# Nanobody designs against ribosomal protein eL30

The target is large ribosomal subunit protein eL30 from unclassified Candidatus Altiarchaeales.

Target sequence: MKELKQKLGTAVKTGKLAIGSKNVIKLLLNGTSKMIILSVNCPKDLKEKIVYYCRLAEVPCHTAKSSGMEIGAACGKPFNISALAVIQEGDSTILDLAR

Starting nanobody, numbered sequentially along the chain: EVQLVESGGGLVQTGGSLRLSCTASGSISSFVLMGWYRQVPGTQYELVAGIFMGGNTKYEDSVKGRFTISRDNAKNTLYLQMNSLKPEDTGMYYCAGPSLSDPRKSWGQGTQVTVSS

Modelled complex:
């Protein structure tokens, strides 16, 4: 949890993220994301859909142990984030979660 | 089910070039990631080069700068321009991709590329 918060914080400052399920799906179809992160409480139907698109696009998908509110806070947002895409990791090690 | 037919393989010397073609029996505009795959030891297929529905491309590190993928949606054809070929590029190349309407990958029969020293 603390490790994910640090990775997201660095990625927000030095990299590029896209937030929200519609943006995630768009980026998957365009081939512009390196990795997808889902919250632990991502709704089942949405999680299944995004995992499916990740499979088709051959993009790693990581389900965090953190809630969408915790992920929102880590990204500096006051709202729930069920899904986000890493476009550029910047100085972060966030892509190591794809292992 | 869309049928895919590969062509353009052959025998070429190191440093040579080949252009592979993959013609589809139907539309390829809704394929999410359509690309060229090469079989590696252990029966795995790995993506050599791919093109996304949105138009962006993806390459295996070992071919970057030497191979160029492109497509012509009007002709339902996918291309792979292979330059500066090396013996390690030798293999059977398959055209494949799933679409939004059919998530199962369609696969061609393959075309052999052999690079001699």

All structures and binding effects described here are computed predictions, not experimental measurements.

## Asn56 to Gly

Versus the starting design, which is the current lead, swapping Asn56 to Gly is predicted to bind about equally well. In the binder's CDR2 loop, Asn56 hydrogen-bonds to the backbone of target Asn30, whereas glycine only grazes that residue. Binder Met53 gains a contact with target Leu29, which may offset the lost bond. The lead is unchanged.

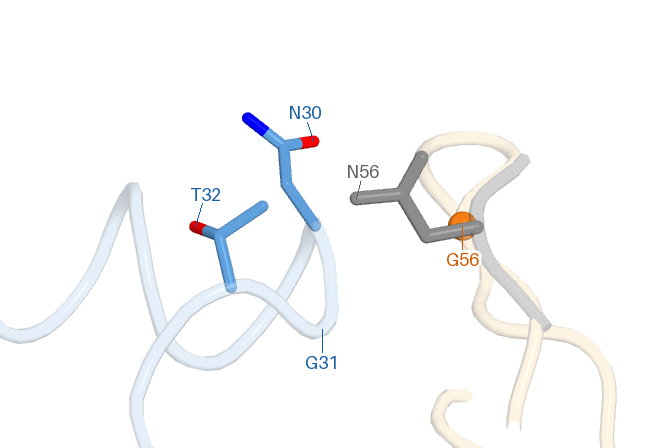
Asn56 to Gly beside target Asn30, Gly31 and Thr32, with the old side chain gray, the new one orange and target residues blue. In every panel, a dashed line is a polar contact in that particular model; a bond that most other predictions lack is treated as absent in the text.

## Leu33 to Met

With Leu33 swapped to Met, the binder is expected to fall far short of the current lead. Leu33, in CDR1, rests against target Ala57 and Glu58, but the methionine design has no reliable placement on the target. Both side chains are nonpolar, so leucine's compact, branched shape may be what matters. Leu33 stays.

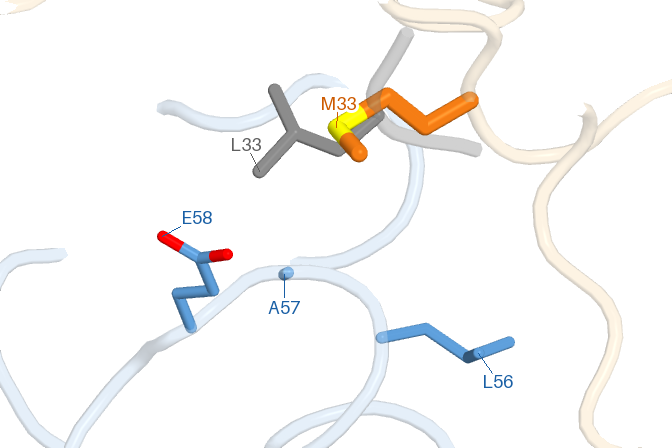
Leu33 to Met, with target Leu56, Ala57 and Glu58.

## Asp102 to Glu

For the Asp102 to Glu design, we would expect binding on par with the current lead's. Neither acidic side chain keeps a steady contact with the target from this CDR3 position, so the extra methylene probably has little to affect. The swap is not retained.

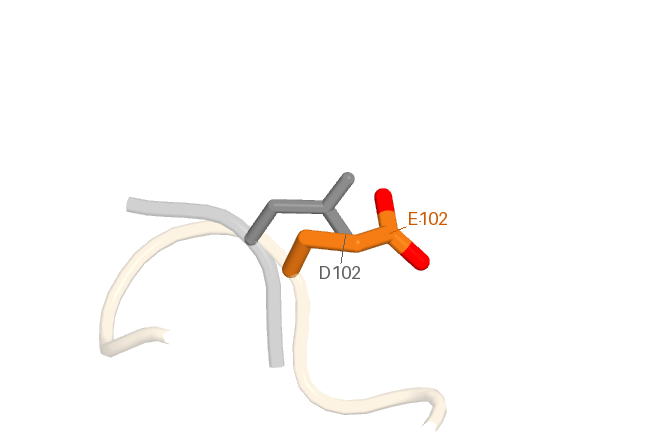
Asp102 to Glu, with no target residue close enough to be drawn.

## Pro103 to Leu

Swapping Pro103 to Leu gives a loss in predicted affinity. Pro103, in CDR3, lies against the helical target residue Tyr52, and with leucine the binding geometry becomes uncertain. Proline's ring restricts the backbone and may hold the loop in a shape that leucine cannot maintain. The current lead keeps Pro103.

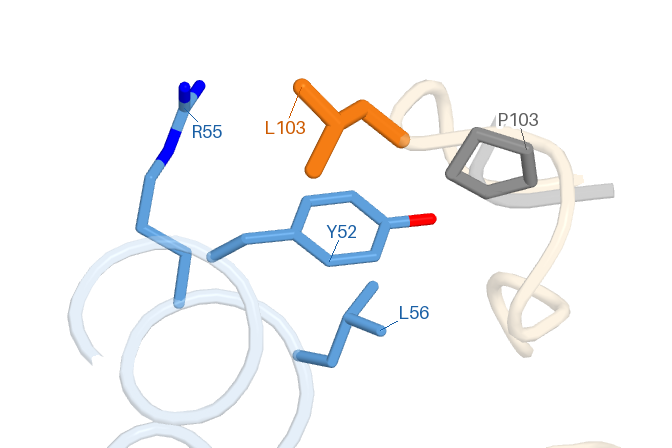
Pro103 to Leu, with target Tyr52, Arg55 and Leu56.

## Phe52 to Leu, Lys58 to Tyr, Leu100 to Pro and Pro103 to Thr

Versus the current lead, a design combining Phe52 to Leu, Lys58 to Tyr, Leu100 to Pro and Pro103 to Thr is predicted to bind far worse. In the lead's CDR2, Phe52 covers target Asn30, Gly31 and Ala57, while Lys58 only brushes target Glu58. In CDR3, Leu100 and Pro103 meet target Tyr53 and Tyr52, respectively.

No dependable complex emerges for the new design. Losing an aromatic face and relocating a proline could both disturb the fit, but the effects cannot be separated. All four swaps are dropped.

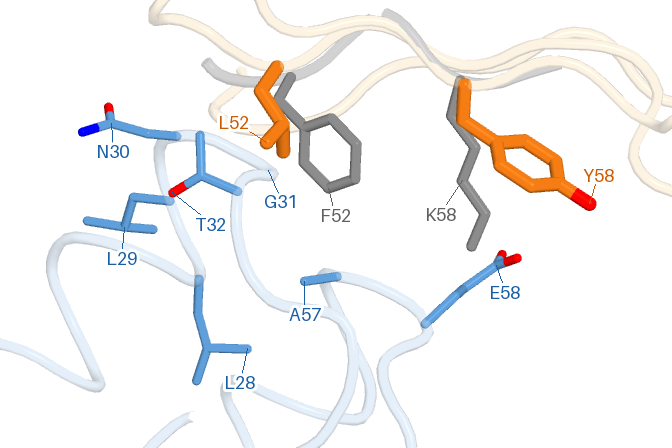
Phe52 to Leu and Lys58 to Tyr, overlaid on the earlier pose near target Asn30, Gly31, Ala57 and Glu58.

## Leu33 to Trp

As long as it carries the Leu33 to Trp swap, the binder is expected to trail the current lead by a wide margin. Leucine's contacts with target Ala57 and Glu58 give way to an uncertain docking arrangement. Together with the methionine result, this suggests a site that accommodates neither a longer chain nor a bulky ring. Leu33 is kept.

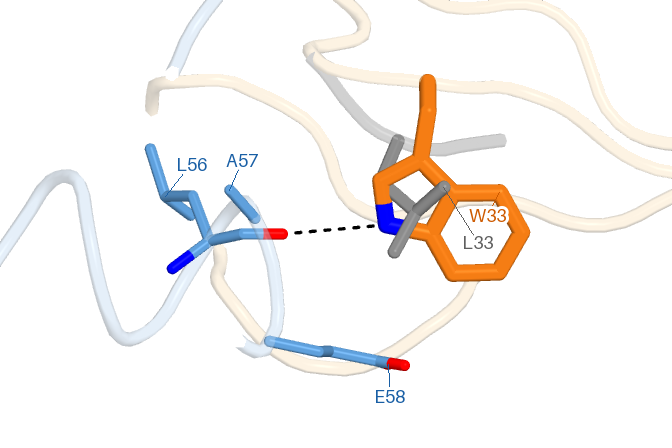
Leu33 to Trp, with target Leu56, Ala57 and Glu58.

## Pro98 to Asp

For the Pro98 to Asp design, we would expect much weaker binding than the current lead's. Pro98, in CDR3, makes a nonpolar contact with target Leu56, and the aspartate design cannot be placed with confidence. A carboxylate is a poor partner for leucine and might also be repelled by nearby target Glu58. The swap is discarded.

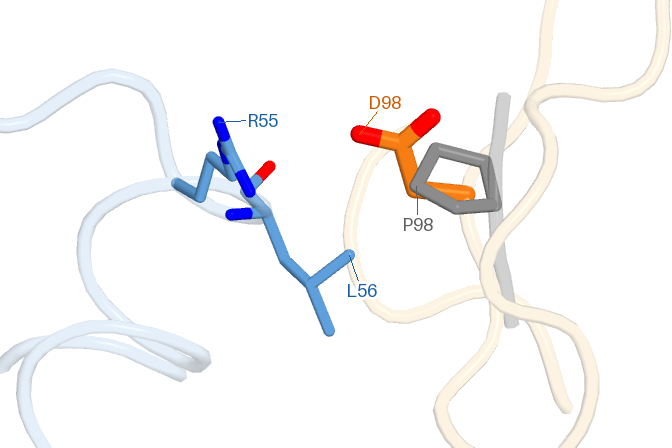
Pro98 to Asp, overlaid on the earlier pose near target Arg55 and Leu56.

## Asn56 to Ile

The swap of Asn56 to Ile brings a large loss in computed affinity, and the binder has no well-defined position on the target. Losing the hydrogen bond to target Asn30 is unlikely to be the whole cause, since glycine is tolerated here. Asparagine and glycine both readily adopt turn conformations that β-branched isoleucine resists, which may explain the difference. The current lead stands.

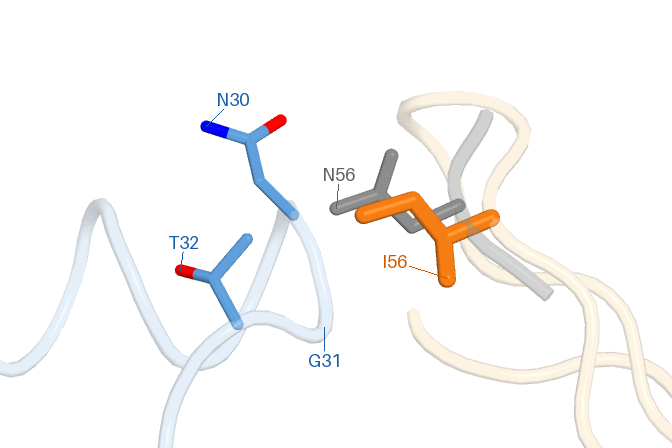
Asn56 to Ile, with target Asn30, Gly31 and Thr32.

## Phe52 to Tyr, Gly54 to Arg, Asn56 to Gly and Asp102 to Glu

Versus the current lead, the design with Phe52 to Tyr, Gly54 to Arg, Asn56 to Gly and Asp102 to Glu is predicted to bind better. Tyr52 keeps phenylalanine's contacts with target Asn30, Gly31 and Ala57, reaches Leu29 as well, and hydrogen-bonds to the backbone of Ala57. Arg54 preserves glycine's backbone-to-backbone hydrogen bond with target Leu29 and adds packing against Lys26, Leu29 and Asn30, although its positive charge sits close to that of Lys26.

Binder Gly56 now bonds to target Asn30 through its backbone, and binder Met53 gains a main-chain hydrogen bond with target Leu29. Glu102 still has no steady contact. The swaps at 56 and 102 are each about neutral alone, which points toward positions 52 and 54 without isolating either. All four carry forward in the new lead.

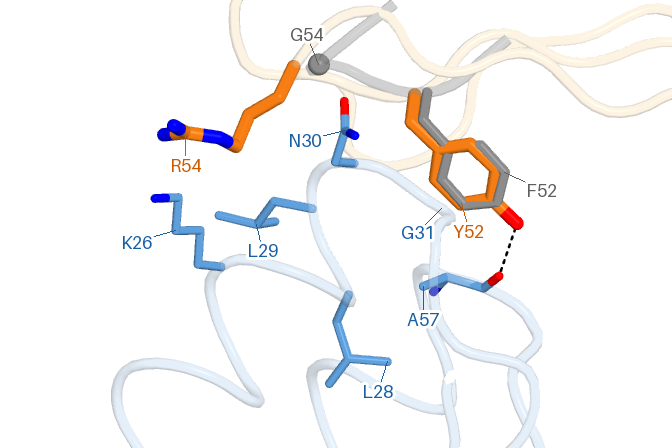
Phe52 to Tyr and Gly54 to Arg, with target Lys26, Leu29, Asn30, Gly31 and Ala57.

## Val32 to Ile, Leu33 to Asn, Arg54 to Lys and Ser101 to Leu

With Val32 to Ile, Leu33 to Asn, Arg54 to Lys and Ser101 to Leu included, the binder is expected to badly underperform the current lead. In the lead, CDR1 residue Val32 nestles against target Leu29, Leu56 and Ala57, and Leu33 meets Ala57 and Glu58. Arg54 lies along target Lys26, Leu29 and Asn30, and Ser101 skims target Tyr52.

The new design yields no trustworthy geometry. Given the earlier sensitivity of position 33, the polar asparagine is a plausible cause, but this remains unproven. None of the swaps is kept.

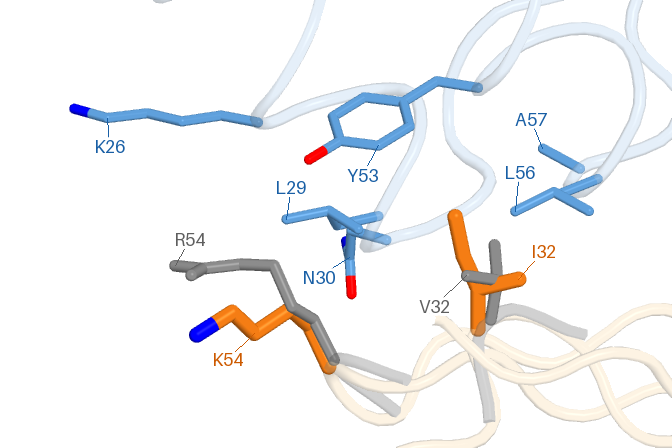
Val32 to Ile and Arg54 to Lys, with target Lys26, Leu29, Asn30, Leu56 and Ala57.

## Tyr52 to Asn

For the Tyr52 to Asn design, we would expect binding far below the current lead's. Binder Tyr52 spans target Leu29, Asn30, Gly31 and Ala57, and with asparagine no convincing complex forms in the model. The amide can make hydrogen bonds but probably lacks the reach and surface to replace the ring. Tyr52 remains.

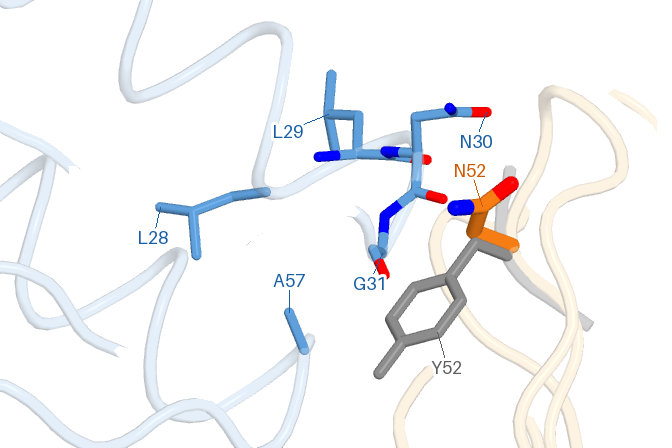
Tyr52 to Asn, overlaid on the earlier pose near target Leu29, Asn30, Gly31 and Ala57.

## Tyr52 to Val

Swapping Tyr52 to Val produces a steep drop in predicted affinity and leaves the binding mode unresolved. Valine is nonpolar, but it has no hydroxyl to offer the backbone of target Ala57 and is probably too short to cover Leu29 through Gly31. With both asparagine and valine faring poorly, the site appears to favor a broad aromatic face. The current lead is retained.

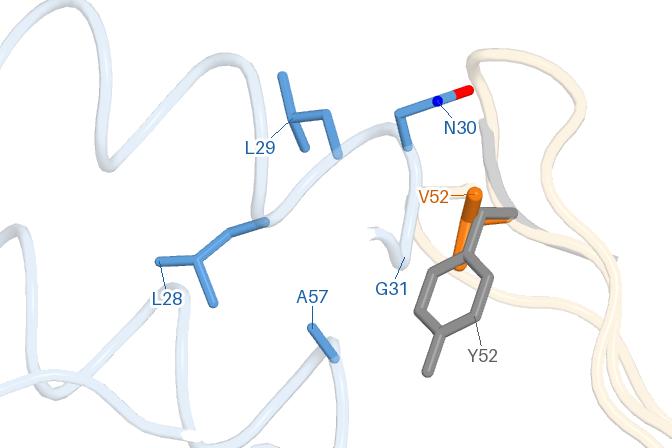
Tyr52 to Val, overlaid on the earlier pose near target Leu29, Asn30, Gly31 and Ala57.

## Gly55 to Val

Versus the current lead, the Gly55 to Val design is predicted to bind much more weakly. Gly55, in CDR2, makes only glancing contact with target Asn30, yet the valine design has no reliable placement. That small contact does not explain the result. Valine may crowd the interface or distort the turn that positions its hydrogen-bonding neighbors. Gly55 stays.

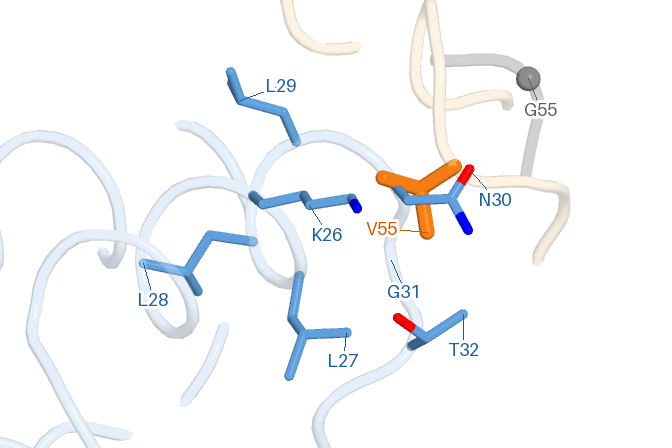
Gly55 to Val, overlaid on the earlier pose beside the target stretch from Lys26 to Thr32.

## Pro98 to Tyr

With Pro98 swapped to Tyr, the binder is expected to outbind the current lead. Proline touches only target Leu56, whereas tyrosine keeps that contact and extends to Glu58. Its larger, uncharged ring probably buries more surface. Set beside the aspartate result, this suggests that the position needs nonpolar packing more than proline's rigidity. This design becomes the lead.

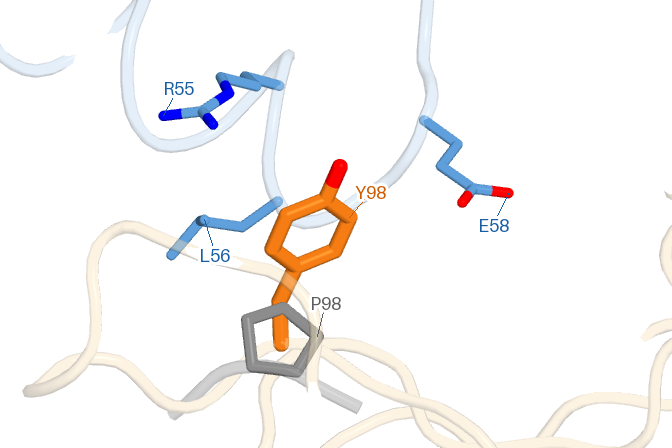
Pro98 to Tyr, with target Arg55, Leu56 and Glu58.

## Val32 to Asn, Gly56 to Met, Glu102 to Gly and Pro103 to His

For the design combining Val32 to Asn, Gly56 to Met, Glu102 to Gly and Pro103 to His, we would expect far weaker binding than the current lead's. In the lead, Val32 sits against target Leu29, Leu56 and Ala57, and Glu102 grazes target Tyr52. The backbones of Gly56 and Pro103 hydrogen-bond to target Asn30 and Arg55, respectively.

The altered binder cannot be docked with confidence. It puts a polar group on a nonpolar patch and may reshape two loops, so no single swap can be blamed. All are set aside.

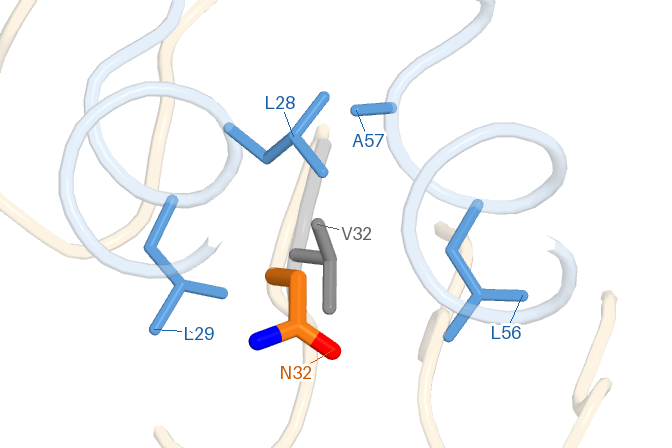
Val32 to Asn, overlaid on the earlier pose near target Leu28, Leu29, Leu56 and Ala57.

## Arg54 to Leu

The swap of Arg54 to Leu gives a gain in predicted affinity. Like arginine, leucine lies against target Leu29 and Asn30 and keeps the main-chain hydrogen bond to Leu29. It gives up the contact with target Lys26, and with it the close approach of two positive charges. Removing that repulsion while keeping nonpolar packing is the likely benefit. Leu54 carries forward in the current lead.

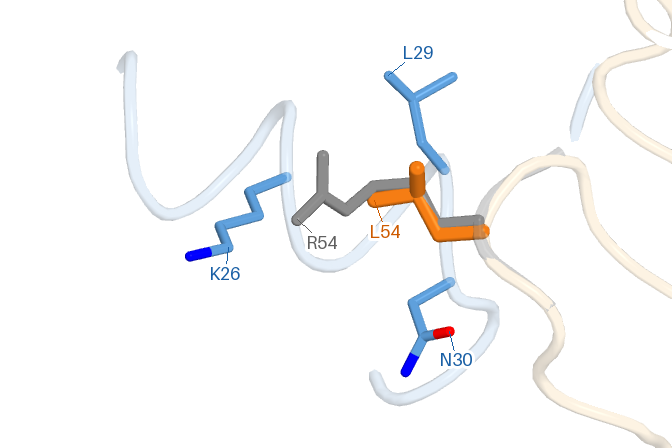
Arg54 to Leu, with target Lys26, Leu29 and Asn30.

## Tyr52 to Asn, with Leu54 and Tyr98 present

Versus the current lead, swapping Tyr52 to Asn in this background is predicted to bind far worse. The tyrosine still covers target Leu29 through Gly31 and bonds to the backbone of Ala57, and without it the complex is again poorly defined. Leu54 and Tyr98 apparently cannot compensate for the missing ring. Tyr52 is kept.

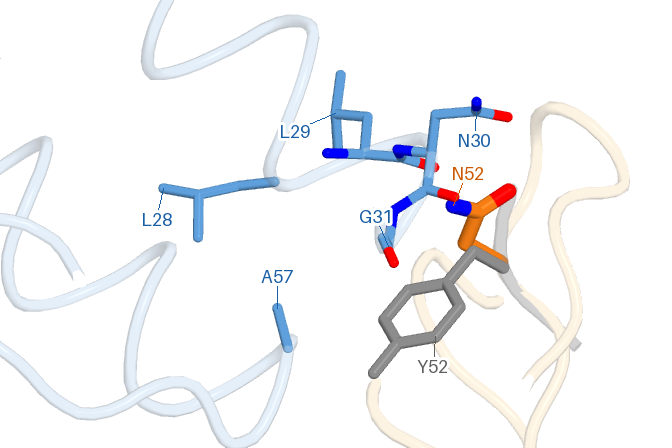
Tyr52 to Asn, overlaid on the earlier pose near target Leu28, Leu29, Asn30, Gly31 and Ala57.

## Leu33 to Phe, Leu54 to Ile, Gly55 to Tyr and Gly56 to Leu

As long as Leu33 to Phe, Leu54 to Ile, Gly55 to Tyr and Gly56 to Leu are included, the binder is expected to lag far behind the current lead. In the lead, Leu33 meets target Ala57 and Glu58, while residues 54 to 56 run along target Leu29 and Asn30, making backbone hydrogen bonds at 54 and 56.

No credible arrangement is found after the swaps. They add bulk at three positions that have already responded poorly to other substitutions, although individual contributions are unknown. The lead is unchanged.

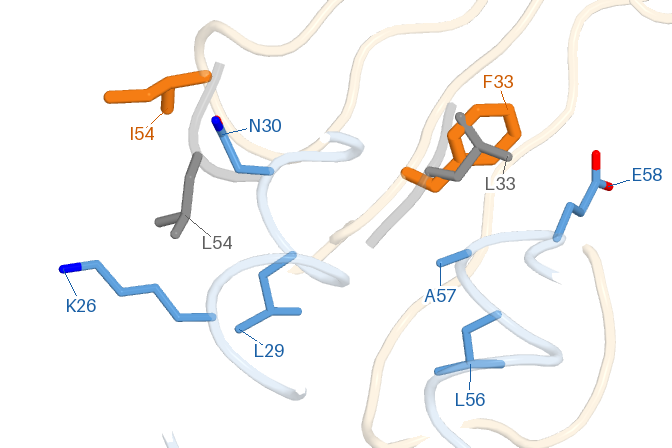
Leu33 to Phe and Leu54 to Ile, overlaid on the earlier pose near target Leu29, Asn30, Ala57 and Glu58.

## The best design and what the target favors

The best design carries Phe52 to Tyr, Gly54 to Leu, Asn56 to Gly, Pro98 to Tyr and Asp102 to Glu. It is predicted to bind far better than the starting nanobody, with a confidently modelled interface.

Final sequence: EVQLVESGGGLVQTGGSLRLSCTASGSISSFVLMGWYRQVPGTQYELVAGIYMLGGTKYEDSVKGRFTISRDNAKNTLYLQMNSLKPEDTGMYYCAGYSLSEPRKSWGQGTQVTVSS

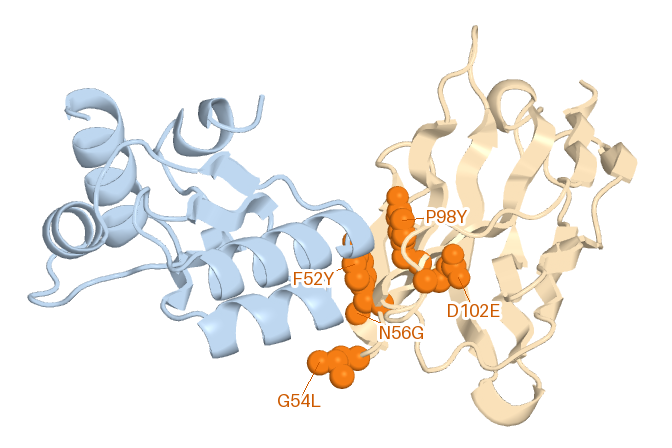
The whole final complex, with the target pale blue, the binder pale orange and side chains that differ from the start as orange spheres.

The predictions favor a binder that covers two neighboring target segments, Leu29 to Gly31 and Tyr52 to Glu58. An aromatic residue at binder position 52 bridges them, with tyrosine adding a hydrogen bond to the backbone of target Ala57. The binder's main chain at 53, 54 and 56 bonds to target Leu29 and Asn30. Leucine is preferred to arginine at 54, and glycine suits 55 and 56, with asparagine also tolerated at 56.

Compact nonpolar Val32 and Leu33 on the binder fit the surface around target Ala57, and Tyr98 covers target Leu56 and Glu58. Binder Leu100 and Pro103 engage target Tyr52, Tyr53 and Arg55. Target Glu58 also takes a hydrogen bond from framework Tyr37 and a salt bridge from binder Lys105, although neither position is varied here.

The predictions argue against small side chains at binder position 52, β-branched ones at 55 or 56, longer or bulkier ones at 33, and replacing Pro103. They also disfavor a negative charge at 98 and a positive charge beside target Lys26.